The target is the head completion protein gp16 from unclassified Caudoviricetes.

Target sequence: MYEEFPDVITFQSYVEQSNGEGGKTYKWVDEFTAAAHVQPISQEEYYKAQQLQTPIGYNIYTPYDDRIDKKMRVIYRGKIVTFIGDPVDLSGLQEITRIKGKEDGAYVG

Starting binder sequence: GLEGLTEEQFRRVLERLEREYGRRLVEEMRRTFRRLKRRNPGISDAEAYYLAFEFAIVRAMFREGKRAGEELLRVIEELAREIKREEQ

In silico complex, binder last:
């Protein structure tokens, strides 16, 4: 019997919305979903990059997808996770991408 | 965890890992290391090993299930701790 299925994450982009009046509005829109394994980063590992107070950091592992862009954000179990740096092709064969991310403040609608 | 291991420490972990998980896994990890070095000029040996270990663990999660990958990680971390202790 299989172990747990991977998590599901959603990638969002920040998209300009034309309103026809010359003004610009922006909103986050869903681009696609993907299977993923999401692992918290240890506090020790995170200290060097973040310093001090600890937003929860994550390593997100997901199949390679050339749509993935560090300007996107990830929705994981209702939490907003933003990229820390560029996605990494772990093997060099475009099989699995690692995204380092940090949890943003709680989103309350 | 695996942060901060030297190239030599990674090599020693691979030697011990071969005894517990067999030659096939370790040869795949060595192959990934070599590919990462070739495709990423300037990457350090330690960083390339780290990525190769990370890839092996995560691939196991996708192929065999999350628990299998977590067990591989646990074994690797224990081996790393053993090697660090022996250097005292």
């Amino acid at each position: 019997m299989y172990e747990e299925f991977p998590d599901v994450i959603t990638f969002q982009s920040y998209v300009e919305q034309s309103n026809g009046e010359g003004g610009k509005t922006y909103k986050w829109v869903d681009e696609f979903t993907a299977a993923a394994h999401v692992q918290p980063i240890s506090q020790e590992e995170y200290y060097k990059a973040q310093q001090l107070q600890t937003p929860i950091g994550y390593n997100i592992y997901t199949p390679y997808d050339d749509r993935i862009d560090k300007k996107m954000r990830v929705i994981y179990r209702g939490k907003i996770v933003t990229f820390i740096g560029d996605p990494v092709d772990l093997s060099g064969l475009q099989e699995i991408t690692r995204i380092k991310g940090k949890e943003d403040g709680a989103y309350v609608g | 965890g695996l942060e901060g291991l030297t190239e030599e420490q990674f090599r020693r972990v691979l030697e011990r890992l071969e005894r517990e998980y067999g030659r096939r896994l370790v040869e795949e990890m060595r192959r990934t290391f070599r590919r990462l070095k070739r495709r990423n000029p300037g990457i350090s040996d330690a960083e390339a090993y780290y990525l190769a270990f990370e890839f092996a663990i995560v691939r196991a999660m996708f192929r065999e299930g999350k628990r299998a990958g977590e067990e591989l990680l646990r074994v690797i971390e224990e081996l790393a701790r053993e090697i660090k202790r022996e250097e005292q």

The structures and binding effects described here may be plausible, but all are computed and none is measured.

The first step makes three mutations in the starting binder, Glu3→Asp, Arg39→His and Leu51→Ala, and predicted binding is much weaker. In the baseline, Arg39 on helix 2 hydrogen-bonds to the backbone of target Gly92, Leu51 on helix 3 grazes target Leu90 and Arg98, and the binder's Glu3 sits in a loop with no lasting contact. The variant cannot be placed reliably, and no one mutation can be blamed.

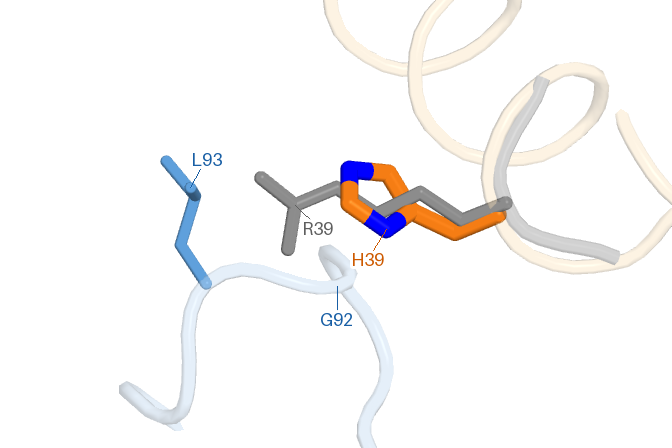
Arg39→His, overlaid on the earlier pose near target Gly92 and Leu93, with the old side chain gray, the new one orange and target residues blue. These views use one predicted model apiece and draw its polar contacts as dashes; some don't hold up in repeat predictions, and the text doesn't count them.

Combining Glu3→His, Phe62→His and Lys66→Glu is predicted to impair binding severely. Phe62, on helix 3, normally nestles among target Ala36, His37, Tyr61, Thr62, Pro63 and Ile96, while Lys66 on helix 4 leans on target His37. A polar imidazole may suit that partly hydrophobic site poorly, but the mutations come together and leave no trustworthy pose to inspect.

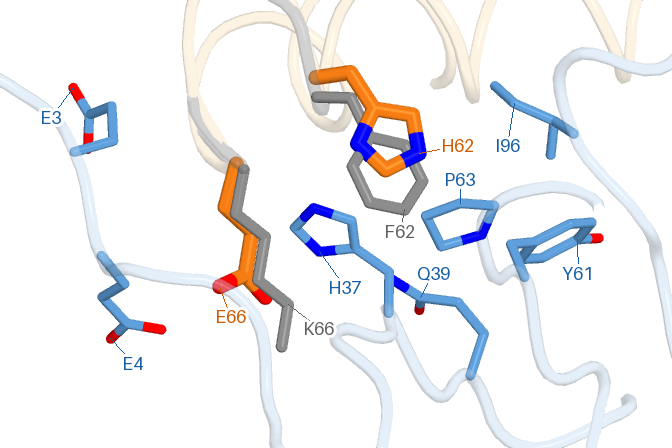
Phe62→His and Lys66→Glu, overlaid on the earlier pose, with target Glu3, Glu4, His37, Tyr61, Pro63 and Ile96.

With Lys66→His alone, the design is less likely to bind, by the model. Its position on the target becomes uncertain, perhaps because a short ring cannot lie along target His37 as the flexible lysine does.

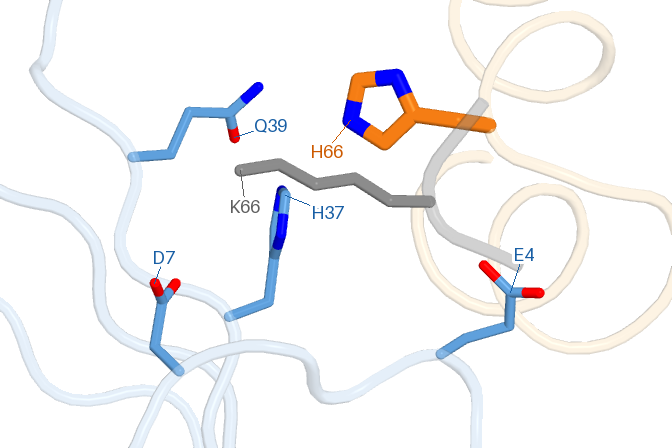
Lys66→His with target Glu4, Asp7, His37 and Gln39.

Arg35→Ser, on helix 2, is expected to reduce affinity sharply. The arginine hydrogen-bonds to the backbone of target Ser91 and rests against target Leu93. Serine is probably too short to do either, and the model finds no convincing bound arrangement.

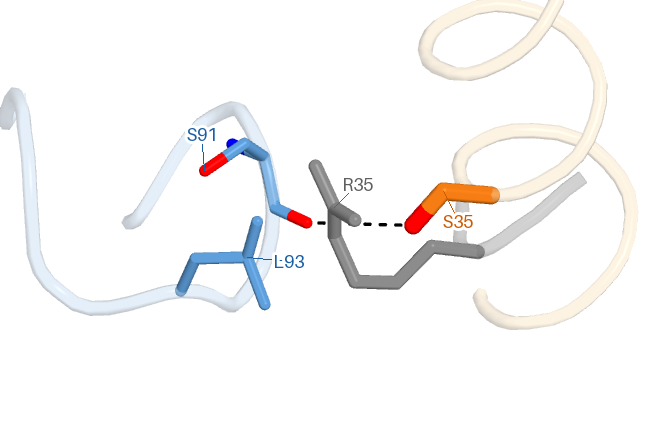
Arg35→Ser beside target Ser91 and Leu93.

At the same position, Arg35→Val is predicted to destabilize the complex greatly, again leaving the pose unresolved. Valine offers hydrophobic surface but no side-chain donor for the target's Ser91 backbone. Taken with serine, this suggests that the position needs arginine's reach, its hydrogen bonding or both.

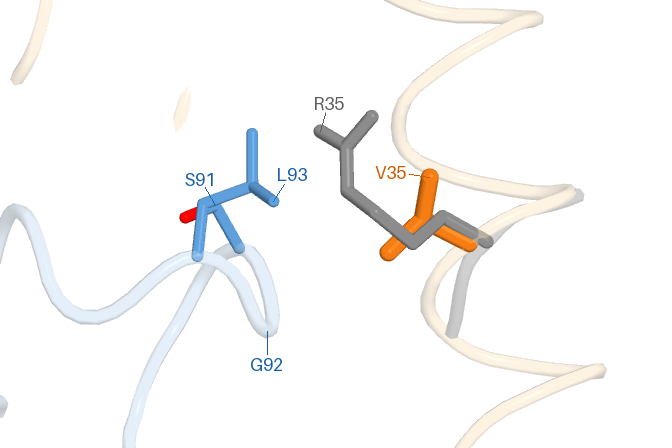
Arg35→Val, superposed on the earlier pose, with target Ser91, Gly92 and Leu93.

Leu51→Phe makes predicted binding far weaker. The leucine only brushes target Leu90 and Arg98, yet enlarging it leaves no well-defined complex. The ring may crowd the interface or the binder's own helices, though such light contacts cannot settle the question.

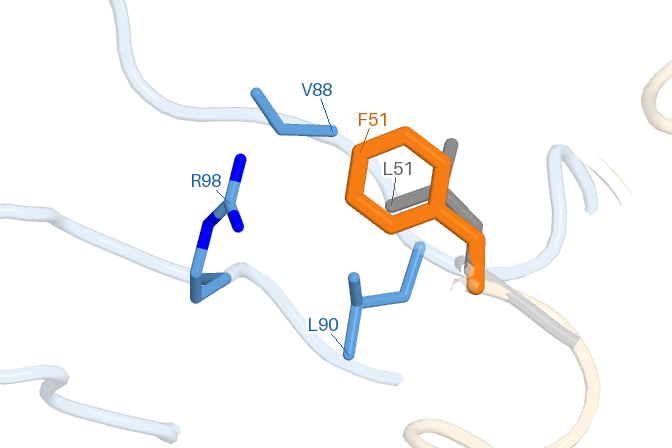
Leu51→Phe with target Val88, Leu90 and Arg98.

The next step, Arg39→Tyr, leaves the design much less likely to bind, by the model. Arginine lies against target Gly92 and hydrogen-bonds to its backbone. The variant has no dependable pose, but a stiff aromatic side chain plausibly has trouble presenting a donor at the same spot.

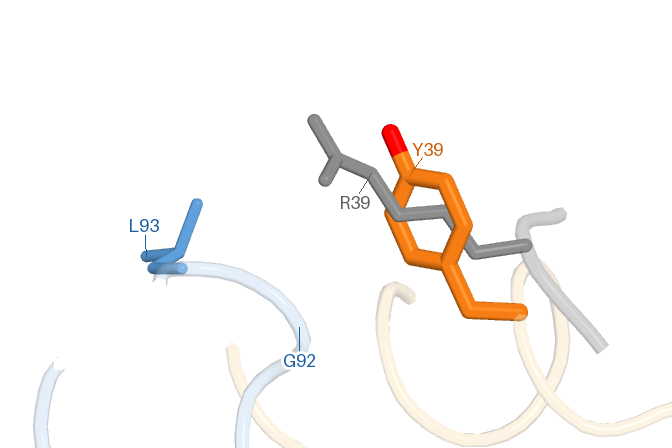
Arg39→Tyr near target Gly92 and Leu93.

Glu3→Arg, near the binder's N-terminus, is predicted to impair binding heavily. The glutamate has no persistent partner on the target and the variant cannot be placed with confidence, so the contacts do not explain this. It does warn us that the earlier mutations at position 3 may have contributed to those losses.

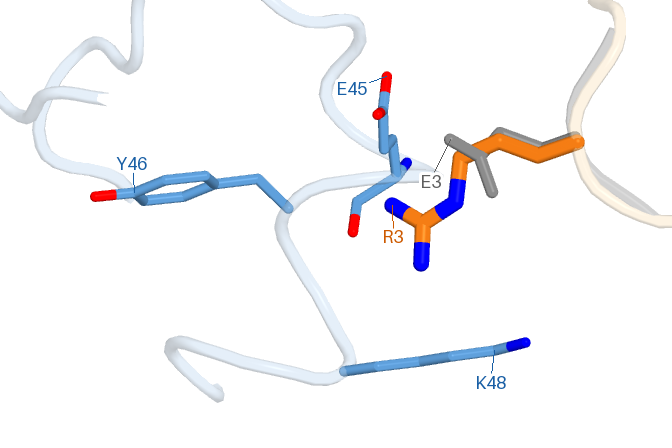
Binder Glu3→Arg, overlaid on the earlier pose, with target Glu45, Tyr46 and Lys48.

Still on the starting sequence, Phe55→His, Arg59→Lys and Glu70→Leu together make predicted binding much stronger. On helix 3, His55 keeps the phenylalanine's packing against target Leu90, Ser91 and Ile96, and turns a simple contact with target Glu95 into a hydrogen bond. Lys59 forms a salt bridge to that same glutamate, where the arginine only skimmed target Ile96. Position 70, on helix 4, has no steady contact before or after, while binder Leu51 now settles against target Val88. Giving the Glu95 carboxylate polar partners is a likely source of the gain, although no mutation is tested separately. All three pass into the new baseline.

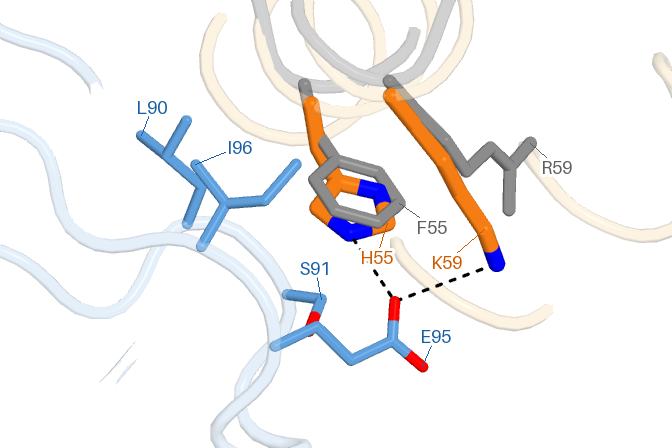
Phe55→His and Arg59→Lys with target Leu90, Ser91, Glu95 and Ile96.

Adding Glu54→Leu, Phe62→Ile and Lys66→Phe is expected to reduce affinity greatly. In this baseline, Glu54 on helix 3 hydrogen-bonds to target Tyr61 and forms a salt bridge with target Arg98, Phe62 occupies its site by target Pro63, and Lys66 makes backbone hydrogen bonds with target Glu4. Leucine cannot reproduce the carboxylate's interactions, and isoleucine lacks the ring's broad face. With no credible pose, however, the loss cannot be apportioned.

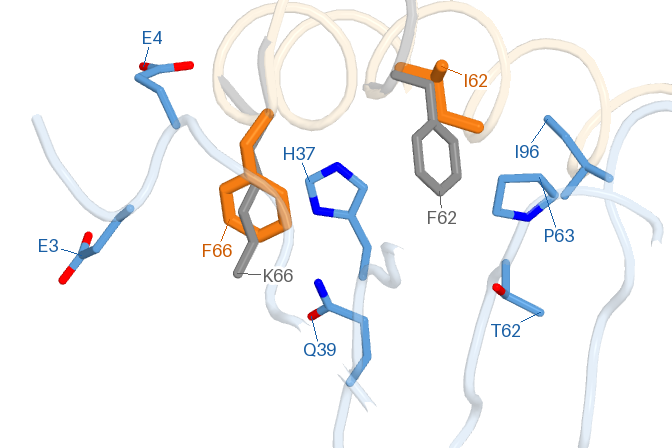
Phe62→Ile and Lys66→Phe, superposed on the earlier pose, with target Glu3, Glu4, His37, Pro63 and Ile96.

Arg39→Lys is predicted to improve binding, and it joins the baseline. At this stage the arginine offers only its hydrogen bond to the backbone of target Gly92; lysine keeps that bond and also packs against the glycine. Unlike histidine or tyrosine, it remains a long, flexible cation, and its smaller tip may fit the loop more closely.

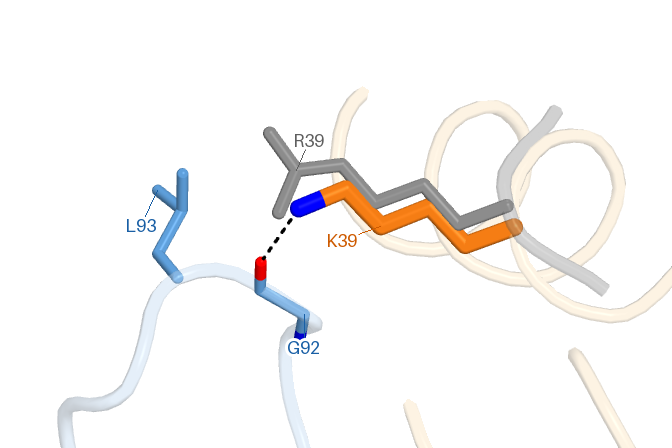
Arg39→Lys beside target Gly92 and Leu93.

Ile83→Val leaves predicted binding essentially unchanged. Neither side chain makes sustained contact with the target from this part of helix 4, so trimming a methyl group appears to matter little. The baseline keeps isoleucine.

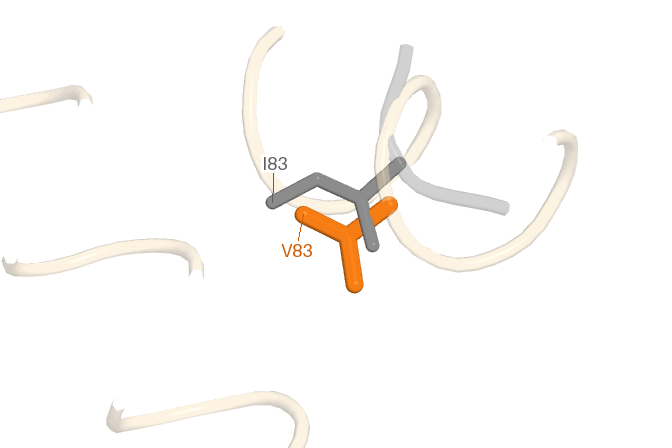
Ile83→Val, with no target residue near enough to draw.

Glu54→Lys is predicted to destabilize the complex severely. Besides its polar bonds to target Tyr61 and Arg98, the glutamate packs against both and against target Leu90. Reversing the charge would put a cation beside Arg98, a plausible reason why no clear binding mode emerges.

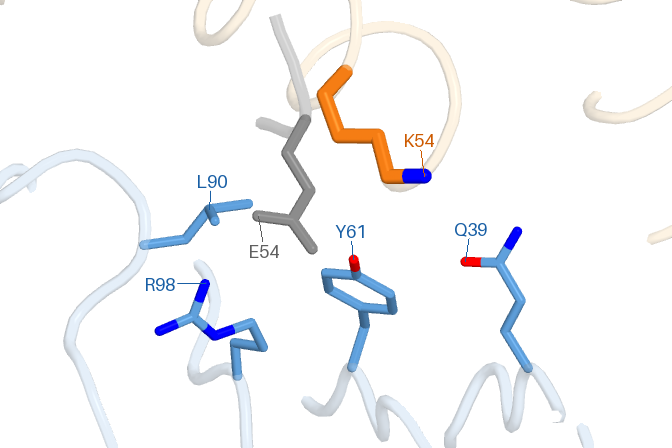
Glu54→Lys with target Gln39, Tyr61, Leu90 and Arg98.

With Phe62→Tyr, the design is far less likely to bind, by the model, and its placement is uncertain. Only a hydroxyl has been added. The site around target Tyr61, Pro63 and Ile96 may lack either the room for it or a partner to compensate for burying it.

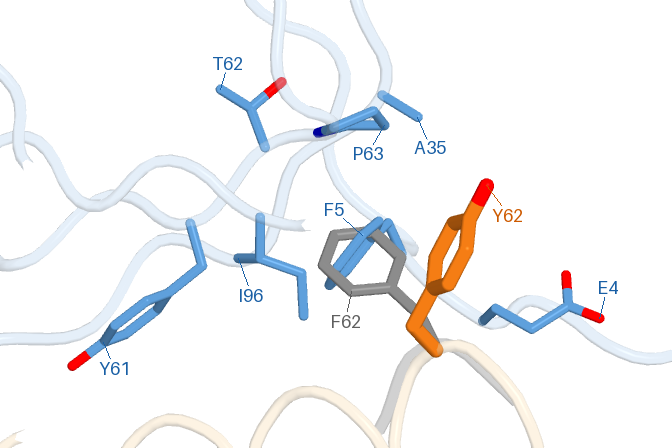
Phe62→Tyr among target Phe5, Ala35, Tyr61, Thr62, Pro63 and Ile96.

The combination Glu54→Val, His55→Asn and Phe62→Gln gives much weaker predicted binding. It removes the charge facing target Arg98, the imidazole bonded to target Glu95 and the aromatic ring beside target Pro63. Any of these could matter, and the modelled complex is too uncertain to distinguish them.

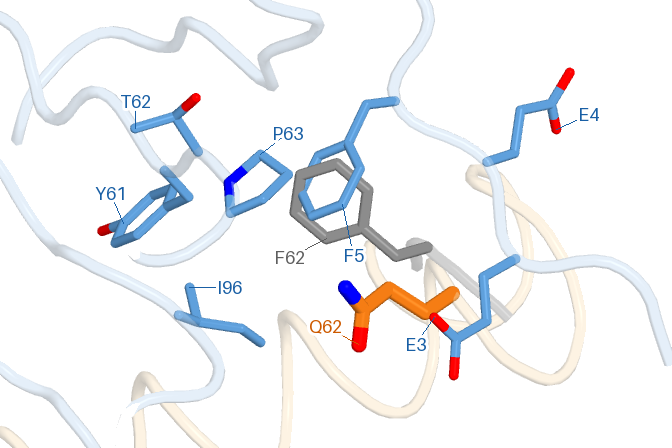
Phe62→Gln, overlaid on the earlier pose, with target Phe5, Tyr61, Thr62, Pro63 and Ile96.

Lys66→Tyr is expected to reduce affinity by a wide margin. Tyrosine retains the packing against target Glu3, Glu4 and His37 and even reaches target Gln39, but the backbone hydrogen bonds to Glu4 disappear. Over on helix 2, Arg35 loses its bond to target Ser91 and its contact with Gly92, and binder Leu36 comes off target Leu90. The ring seems to gain surface at the price of shifting how the binder sits.

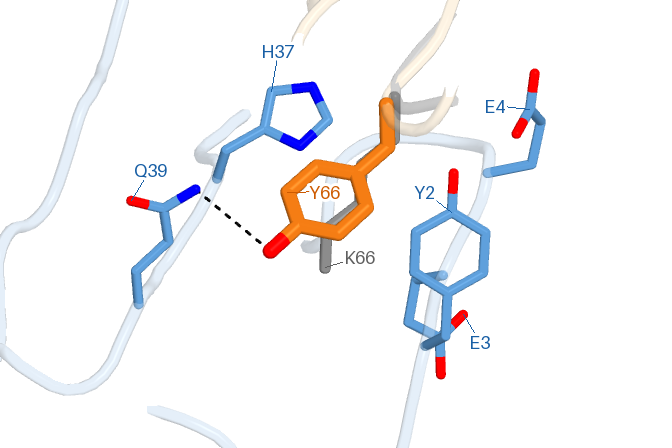
Lys66→Tyr with target Tyr2, Glu3, Glu4, His37 and Gln39.

On helix 2, Thr32→Ile is predicted to impair binding greatly. Both side chains touch target Ser91, so the differences lie with the neighbours: Arg35 loses its hydrogen bond to that serine's backbone, Leu36 its packing against target Leu90, and Lys39 its packing against target Gly92. The bulkier isoleucine may be propping the helix away from the loop.

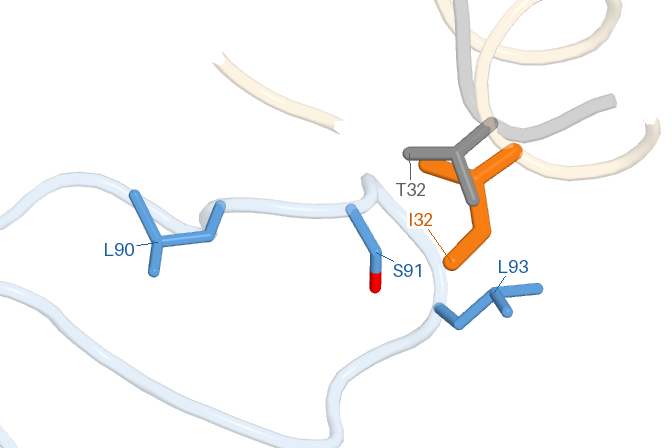
Thr32→Ile near target Leu90, Ser91 and Leu93.

Leu36→Asn is predicted to stabilize the complex and is carried forward. The leucine rests against target Leu90 and Ser91, whereas asparagine hydrogen-bonds to the Leu90 backbone. A small amide that satisfies a main-chain group apparently serves better here than hydrophobic contact.

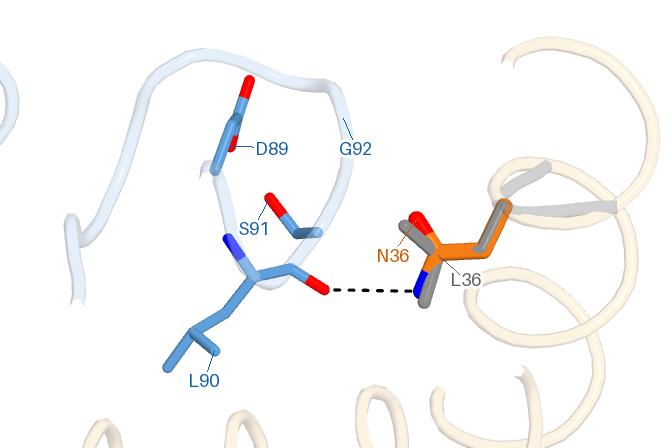
Leu36→Asn with target Asp89, Leu90, Ser91 and Gly92.

That gives the best design of the run, carrying Leu36→Asn, Arg39→Lys, Phe55→His, Arg59→Lys and Glu70→Leu. Its interface is modelled with confidence, and its predicted binding is much stronger than that of the starting binder.

Final binder sequence: GLEGLTEEQFRRVLERLEREYGRRLVEEMRRTFRRNKRKNPGISDAEAYYLAFEHAIVKAMFREGKRAGLELLRVIEELAREIKREEQ

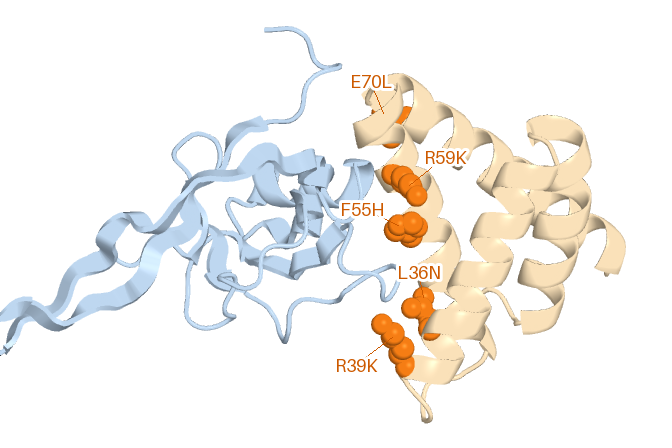
The whole final complex, with the target pale blue, the binder pale orange and the side chains that differ from the start as orange spheres.

Against the target's Leu90–Leu93 loop, the predictions favor side chains on helix 2 that hydrogen-bond to the backbone: arginine at 35, asparagine at 36 and lysine at 39, with a compact threonine at 32. On helix 3 they favor complementary polar groups, with Glu54 facing target Arg98 and Tyr61, and His55 and Lys59 facing target Glu95, though the evidence for that pair comes from a combined step. Nonpolar packing surrounds these, with Leu51 against target Val88, Val58 against target Tyr61 and Ile96, Met61 against target His37, and Phe62 in the site by target Pro63. On helix 4, Lys66 and Arg67 engage the target's acidic N-terminal stretch through backbone hydrogen bonds, and Arg67 adds a salt bridge to target Glu4.

The predictions argue against short side chains at binder position 35, aromatic rings at 39, 51 or 66, extra hydrophobic bulk at 32, a positive charge at 54 and even an added hydroxyl at 62. They also favor keeping the binder's Glu3, for reasons the interface does not reveal.